A leucine, flanked by an alanine and a proline, stands out midway along a loop rich in small residues on a DUF3861 domain-containing protein from Acidobacteriaceae. That loop and the strands at its ends form the site for an antibody Fv. Nothing here is measured: the structures and outcomes are all computational predictions.

Target sequence: MPLFRITVEPLPAASSALPEDASALVFDVDNHDDIIAIARRMNGRFDLDEPTSQAFAIGLKLFGEVILKNRQREPFSLIRPAMADFMKAVKGQHTSDSSAQ

Starting Fv: VH: QVQLVQSGAEVKKPGASVKVSCKASGYPTVSPHASWVRQAPGQGIEWMGWIDAGYGAFNYAQKVQGRVTMTTDRSTSTAYMDLRSLRSDDTAVYYCARLALIYDESTRRPINKLVWGQGTTVTVSS VL: DVVMTQSPLSLPVTLGQPASISCRSSQSLVDSNGNSKLNWFQQRPGQSPRRLIYKASTRASGVPDRFSGSGSGTDFTLKISRVEAEDVGFYYCMQSHNSTGTFGGGTKVEIK

Numbering runs sequentially along each chain. Binder residues are marked VH or VL, and unmarked residues belong to the target. Each round mutates the current lead, initially the starting Fv, and is compared with it.

What does VH S35Q do to a CDR-H1 serine that hydrogen-bonds to the A17 backbone? Predicted binding is weaker, and no reliable pose emerges. Glutamine may be too long for this close approach to the loop.

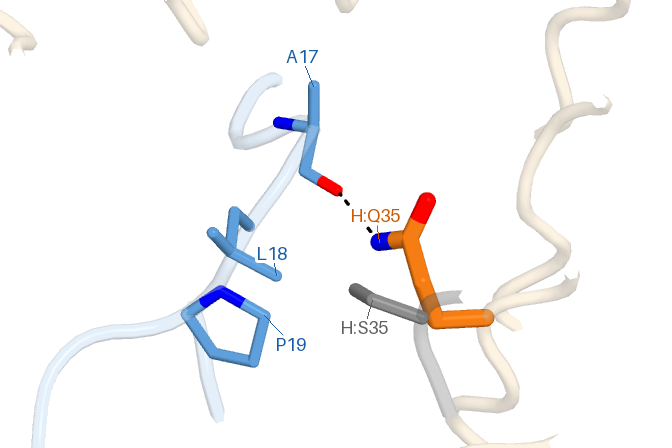
VH S35Q beside target A17, L18 and P19, with the old side chain gray, the new one orange and the target blue. Each close-up shows one of several predicted models, with close polar atoms joined by dashes; only those that persist from model to model count as bonds in the text.

How do VH N112Y and K113N fare with VL K37Y and S99T? VH N112 hydrogen-bonds to E9 and the A22 backbone, VH K113 rests against D21, VL K37 forms a salt bridge with E20, and VL S99 holds S15. The set is predicted to be deleterious, and its placement is uncertain. Removing lysines beside acidic residues could contribute.

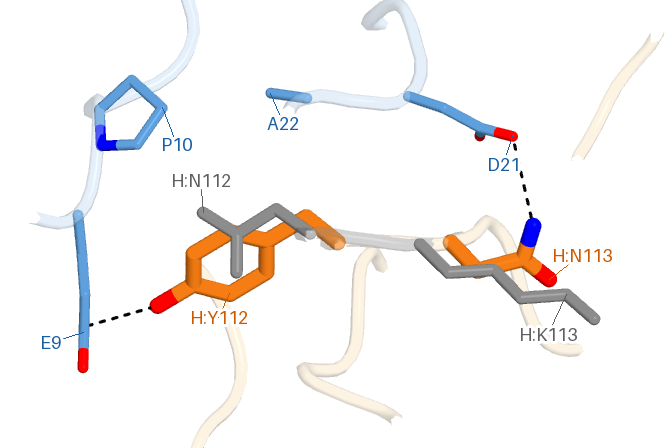
VH N112Y and K113N with target E9, P10, D21 and A22.

What happens with VH L99I, where a CDR-H3 leucine lies against P12 and P19? This variant is predicted to bind worse, with no trustworthy pose. Both side chains are hydrophobic, so shape probably matters: isoleucine branches closer to the backbone.

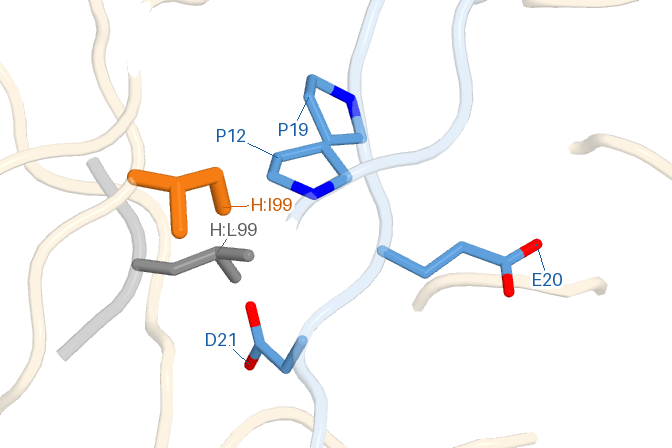
VH L99I with target P12, P19, E20 and D21.

And VH Y27F, L99E and L101I together? VH Y27 hydrogen-bonds to E9, VH L101 leans on it, and VH L99 meets the prolines. The combination comes out far behind in the prediction, without a settled pose. Losing a hydroxyl and placing a negative charge against nonpolar rings are both plausible costs.

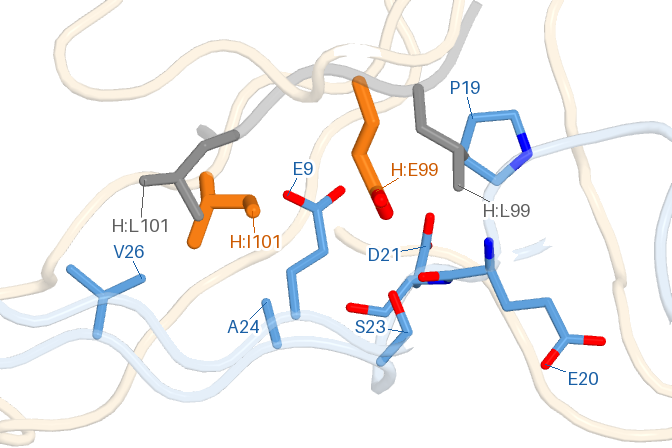
VH L99E and L101I with target E9, P19, E20, D21 and nearby residues.

What comes of VH Y27K, Y55N and N112R? VH Y27 and N112 both hydrogen-bond to E9, while VH Y55 bonds to the P12 backbone and covers A14. These mutations are expected to hurt. VH R112 makes a salt bridge with E9, but VH K27 finds no stable partner, VH N55 only grazes A14, and packing on L11, P12 and P19 thins. The losses seem to outweigh the new charge pair.

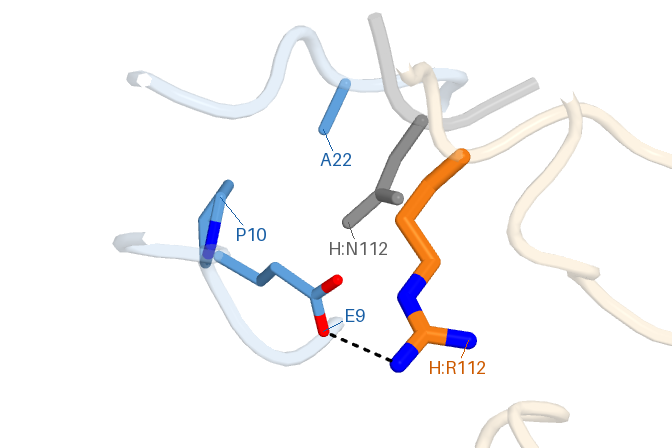
VH N112R with target E9, P10 and A22.

How does VL S61K affect a CDR-L2 position that just brushes D21? It is predicted to be deleterious. The lysine hardly reaches D21 either, and VH P110 loses contact with L25, but neither clearly explains the result.

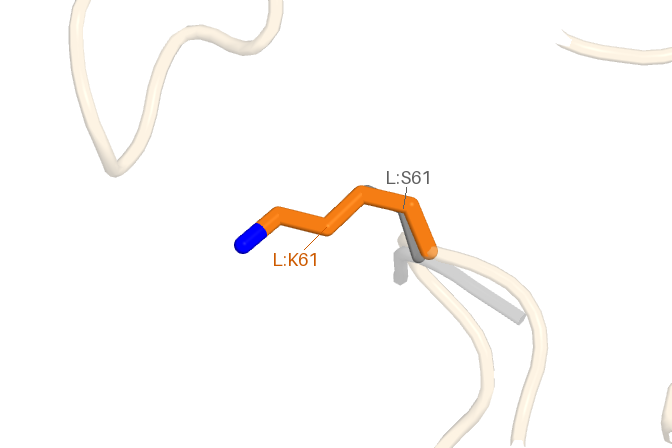
VL S61K, with no target residue close enough to draw.

What about VH P110N? This CDR-H3 proline pairs backbone to backbone with A24 and lies across A24, L25 and V26. The mutation is predicted to be neutral. Asparagine loses L25 but keeps the rest, suggesting that the backbone bond matters more than the ring.

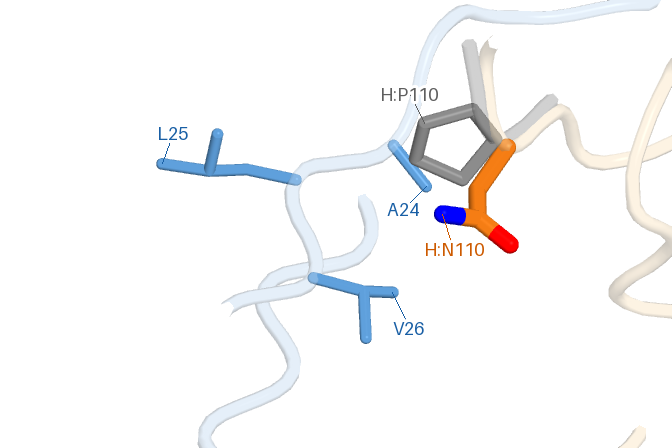
VH P110N with target A24, L25 and V26.

Where do VH Y27R, H33L and P110R with VL G101K lead? VH Y27 bonds to E9, VH H33 touches P12 and P19 and bonds to the S16 backbone, VH P110 pairs with A24, and VL G101 skims A17. Predicted binding is much weaker, and the pose is unresolved. Leucine's inability to form a side-chain hydrogen bond, or crowding where glycine sat, may contribute.

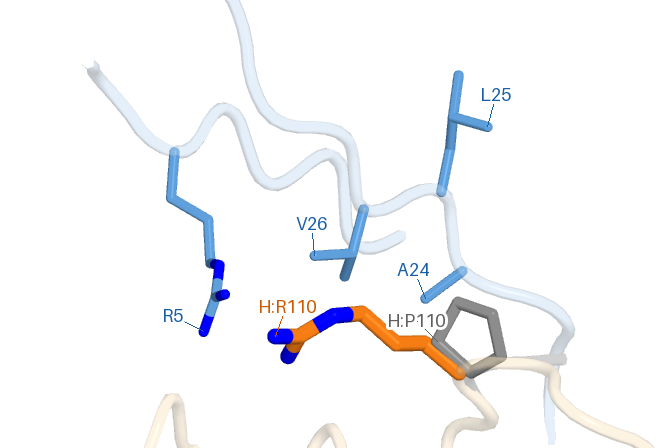
VH P110R, laid onto the earlier design's pose, with target R5, A24, L25 and V26.

What follows from VH Y55F, P110H and L114K with VL S99E? The original residues contact, respectively, P12 and A14; A24 through V26; L18, P19 and D21; and S15. This variant is predicted to bind far worse and has no dependable pose. A charge against hydrophobic L18 is one suspect, though nothing isolates it.

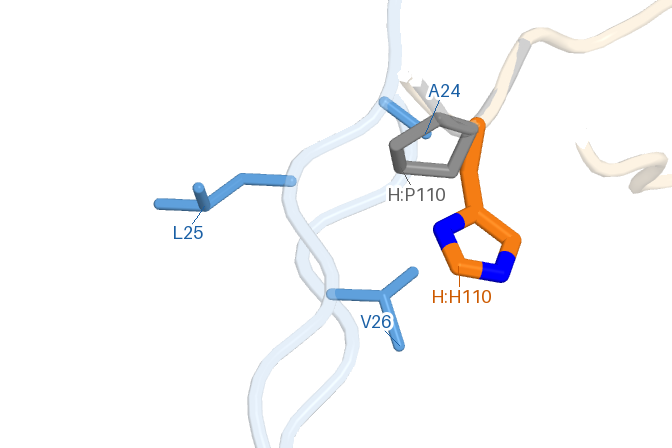
VH P110H with target A24, L25 and V26.

How do VH H33Y, Y55R and P110Y fare with VL N98T? VH H33 contacts P12, S16 and P19, VH Y55 holds P12 and A14, VH P110 lines A24 through V26, and VL N98 grazes S15. The set comes out ahead in the prediction and becomes the current lead. VH Y33 stays on both prolines and bonds to the A17 backbone, as does VL T98. VH R55 and Y110 preserve the bonds to P12 and A24, and VL S96 now engages S16 and L18. Some contacts with L11, S15 and A17 disappear, but a closer overall fit around the loop may explain the shared gain.

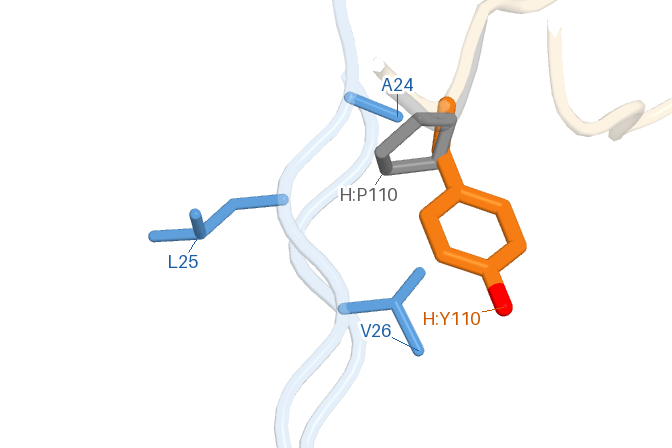
VH P110Y with target A24, L25 and V26.

What is the effect of VH L101F with VL A60H and S96V? VH L101 rests on E9, VL A60 brushes D21, and VL S96 contacts S16 and L18. They are expected to hurt badly. VH F101 spreads over T7, E9, A24 and V26, VL H60 bonds to D21, and VL V96 adds A17. Yet VH Y110 loses packing on A24, and VH K113 and L114 let go of D21. The added bulk may displace existing contacts.

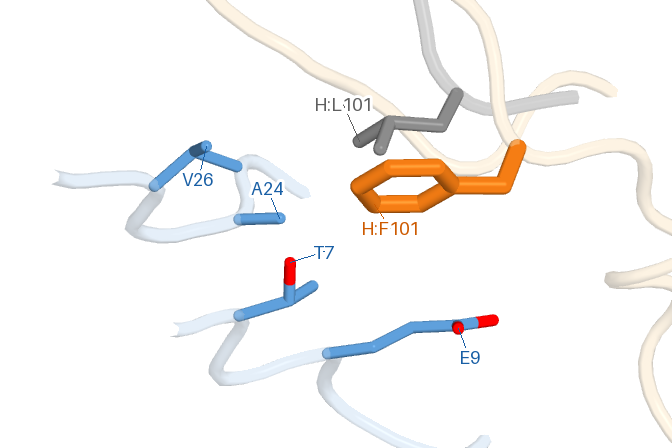
VH L101F with target T7, E9, A24 and V26.

And VH I111F with VL A60S and S96T? VH I111 skims A22 through A24, VL A60 is at the edge of D21, and VL S96 meets S16 and L18. Predicted binding is about unchanged, so the current lead stays. VH F111 settles on S23, VL S60 bonds to D21, and VL T96 keeps L18. Other hydrogen bonds to S16, A17 and D21 vanish, perhaps cancelling the gains.

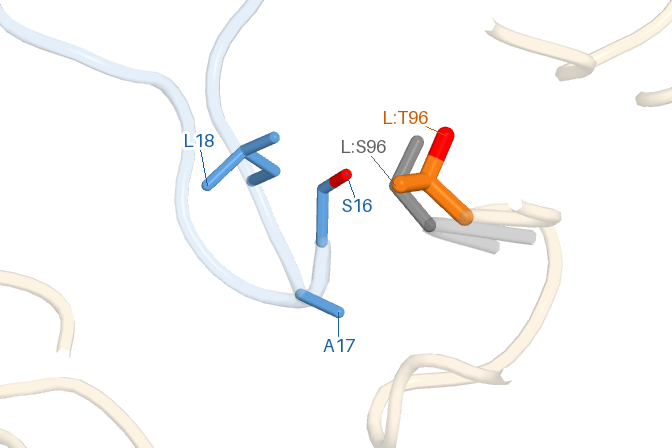
VL S96T with target S16, A17 and L18.

What does VH N112T do, where asparagine hydrogen-bonds to E9 and pairs with the A22 backbone? It is predicted to be beneficial and is carried forward. Threonine trades the E9 bond for packing, keeps the backbone pairing and adds a hydrogen bond to the A22 backbone. Its short, hydroxyl-bearing side chain seems well suited to reaching the adjacent main chain.

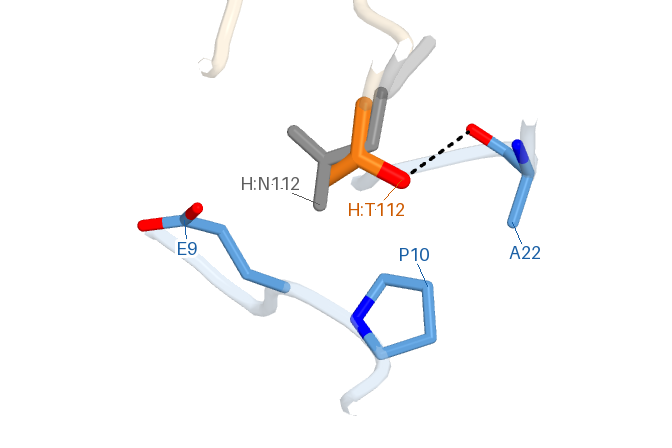
VH N112T with target E9, P10 and A22.

What comes of VH G54A and A100P with VL S96T? Neither VH residue has a lasting target contact, and VL S96 lies against L18. The variant is predicted to bind better and becomes the current lead. VH A54 grazes L11, VH P100 remains out of contact, and VL T96 stays on L18. VH W50 gains S15 and S16, while VL T98 loses its A17 bond. Alanine and proline may stiffen their loops, though no mutation can be credited alone.

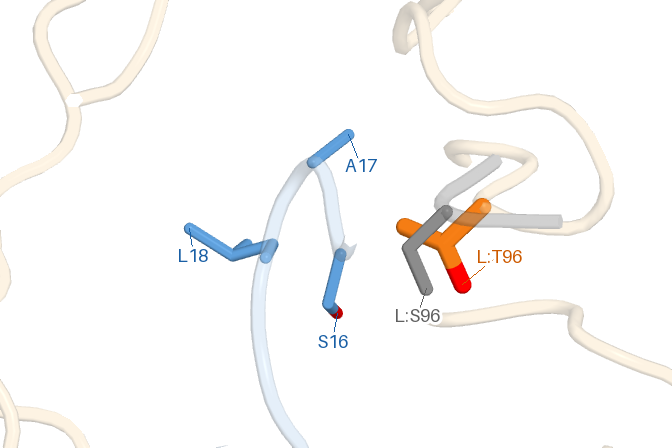
VL S96T with target S16, A17 and L18.

How about VH A53D, at a CDR-H2 position with no stable target contact? The prediction comes out roughly level, and the mutation is not kept. Aspartate also stays clear of the target, which probably explains the tolerance.

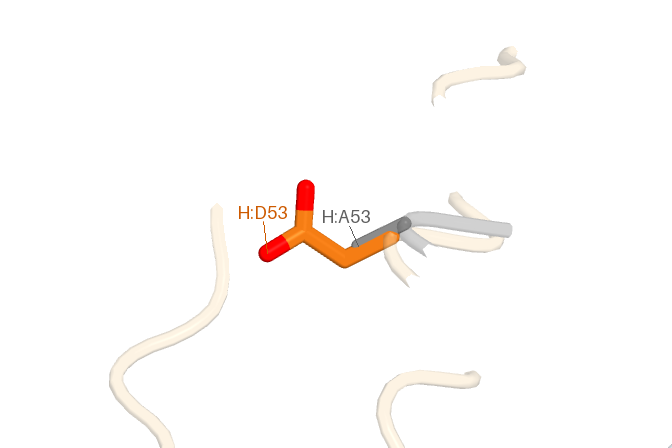
VH A53D, with no target residue near enough to show.

What happens with VH Y33V, S35K and L99N? VH Y33 and L99 both lie on P12 and P19, VH Y33 bonds to the S16 and A17 backbone, and VH S35 again bonds to A17. Predicted binding is weaker. VH K35 reaches S16 through L18, but VH V33 retains only P12 and VH N99 only P19. Poorer coverage of the prolines is a likely cost.

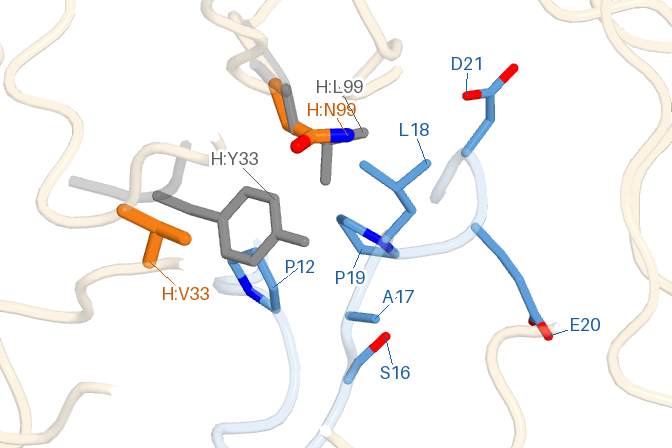
VH L99N and Y33V with target P12 and S16 through D21.

And VH Y33Q, replacing the tyrosine that spans both prolines and bonds to the loop backbone? It is predicted to be neutral and is not retained. Glutamine loses the hydrogen bonds but still covers P12 and P19, and VH L114 picks up P19. Packing may therefore matter more here than those bonds.

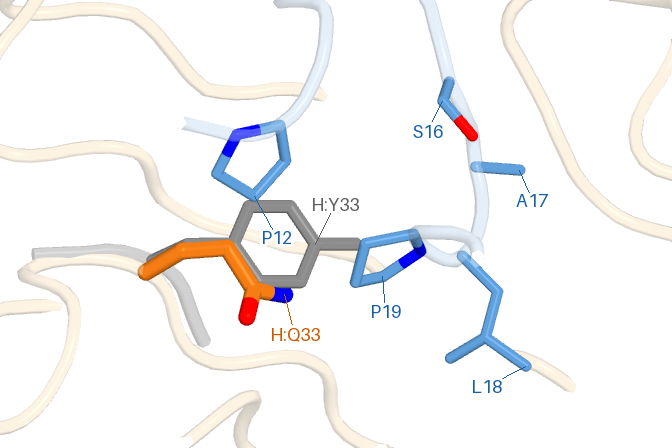
VH Y33Q with target P12 and S16 through P19.

The best design overall carries VH H33Y, G54A, Y55R, A100P, P110Y and N112T with VL S96T and N98T. It is predicted to bind far better than the start, with a confidently modelled interface.

Final Fv: VH: QVQLVQSGAEVKKPGASVKVSCKASGYPTVSPYASWVRQAPGQGIEWMGWIDAARGAFNYAQKVQGRVTMTTDRSTSTAYMDLRSLRSDDTAVYYCARLPLIYDESTRRYITKLVWGQGTTVTVSS VL: DVVMTQSPLSLPVTLGQPASISCRSSQSLVDSNGNSKLNWFQQRPGQSPRRLIYKASTRASGVPDRFSGSGSGTDFTLKISRVEAEDVGFYYCMQTHTSTGTFGGGTKVEIK

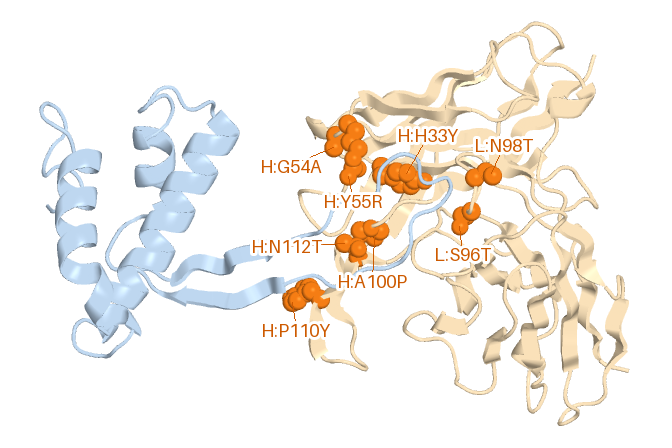
The final complex, with the target pale blue, the binder pale orange and side chains that differ from the start as orange spheres.

The predictions favor a binder that cradles the loop and hydrogen-bonds to its backbone. L18 sits among VH L114 and VL F41, M94 and T96, while VH W47 and W50 cover S15 through A17. P12 and P19 are best served by leucine at VH 99 and a side chain at VH 33 that spans both, such as tyrosine or glutamine. Small hydroxyl-bearing residues suit VH 35 and 112, VH R55 bonds to the P12 backbone, and VH 110 accepts varied side chains while pairing with A24. Positive charge from VL K37 and R51 matches E20 and D21.

The predictions discourage lengthening VH 35 or reshaping VH 99. With less certainty, since these mutations come in groups, they also argue against extra bulk at VH 101 and charges against the prolines or L18.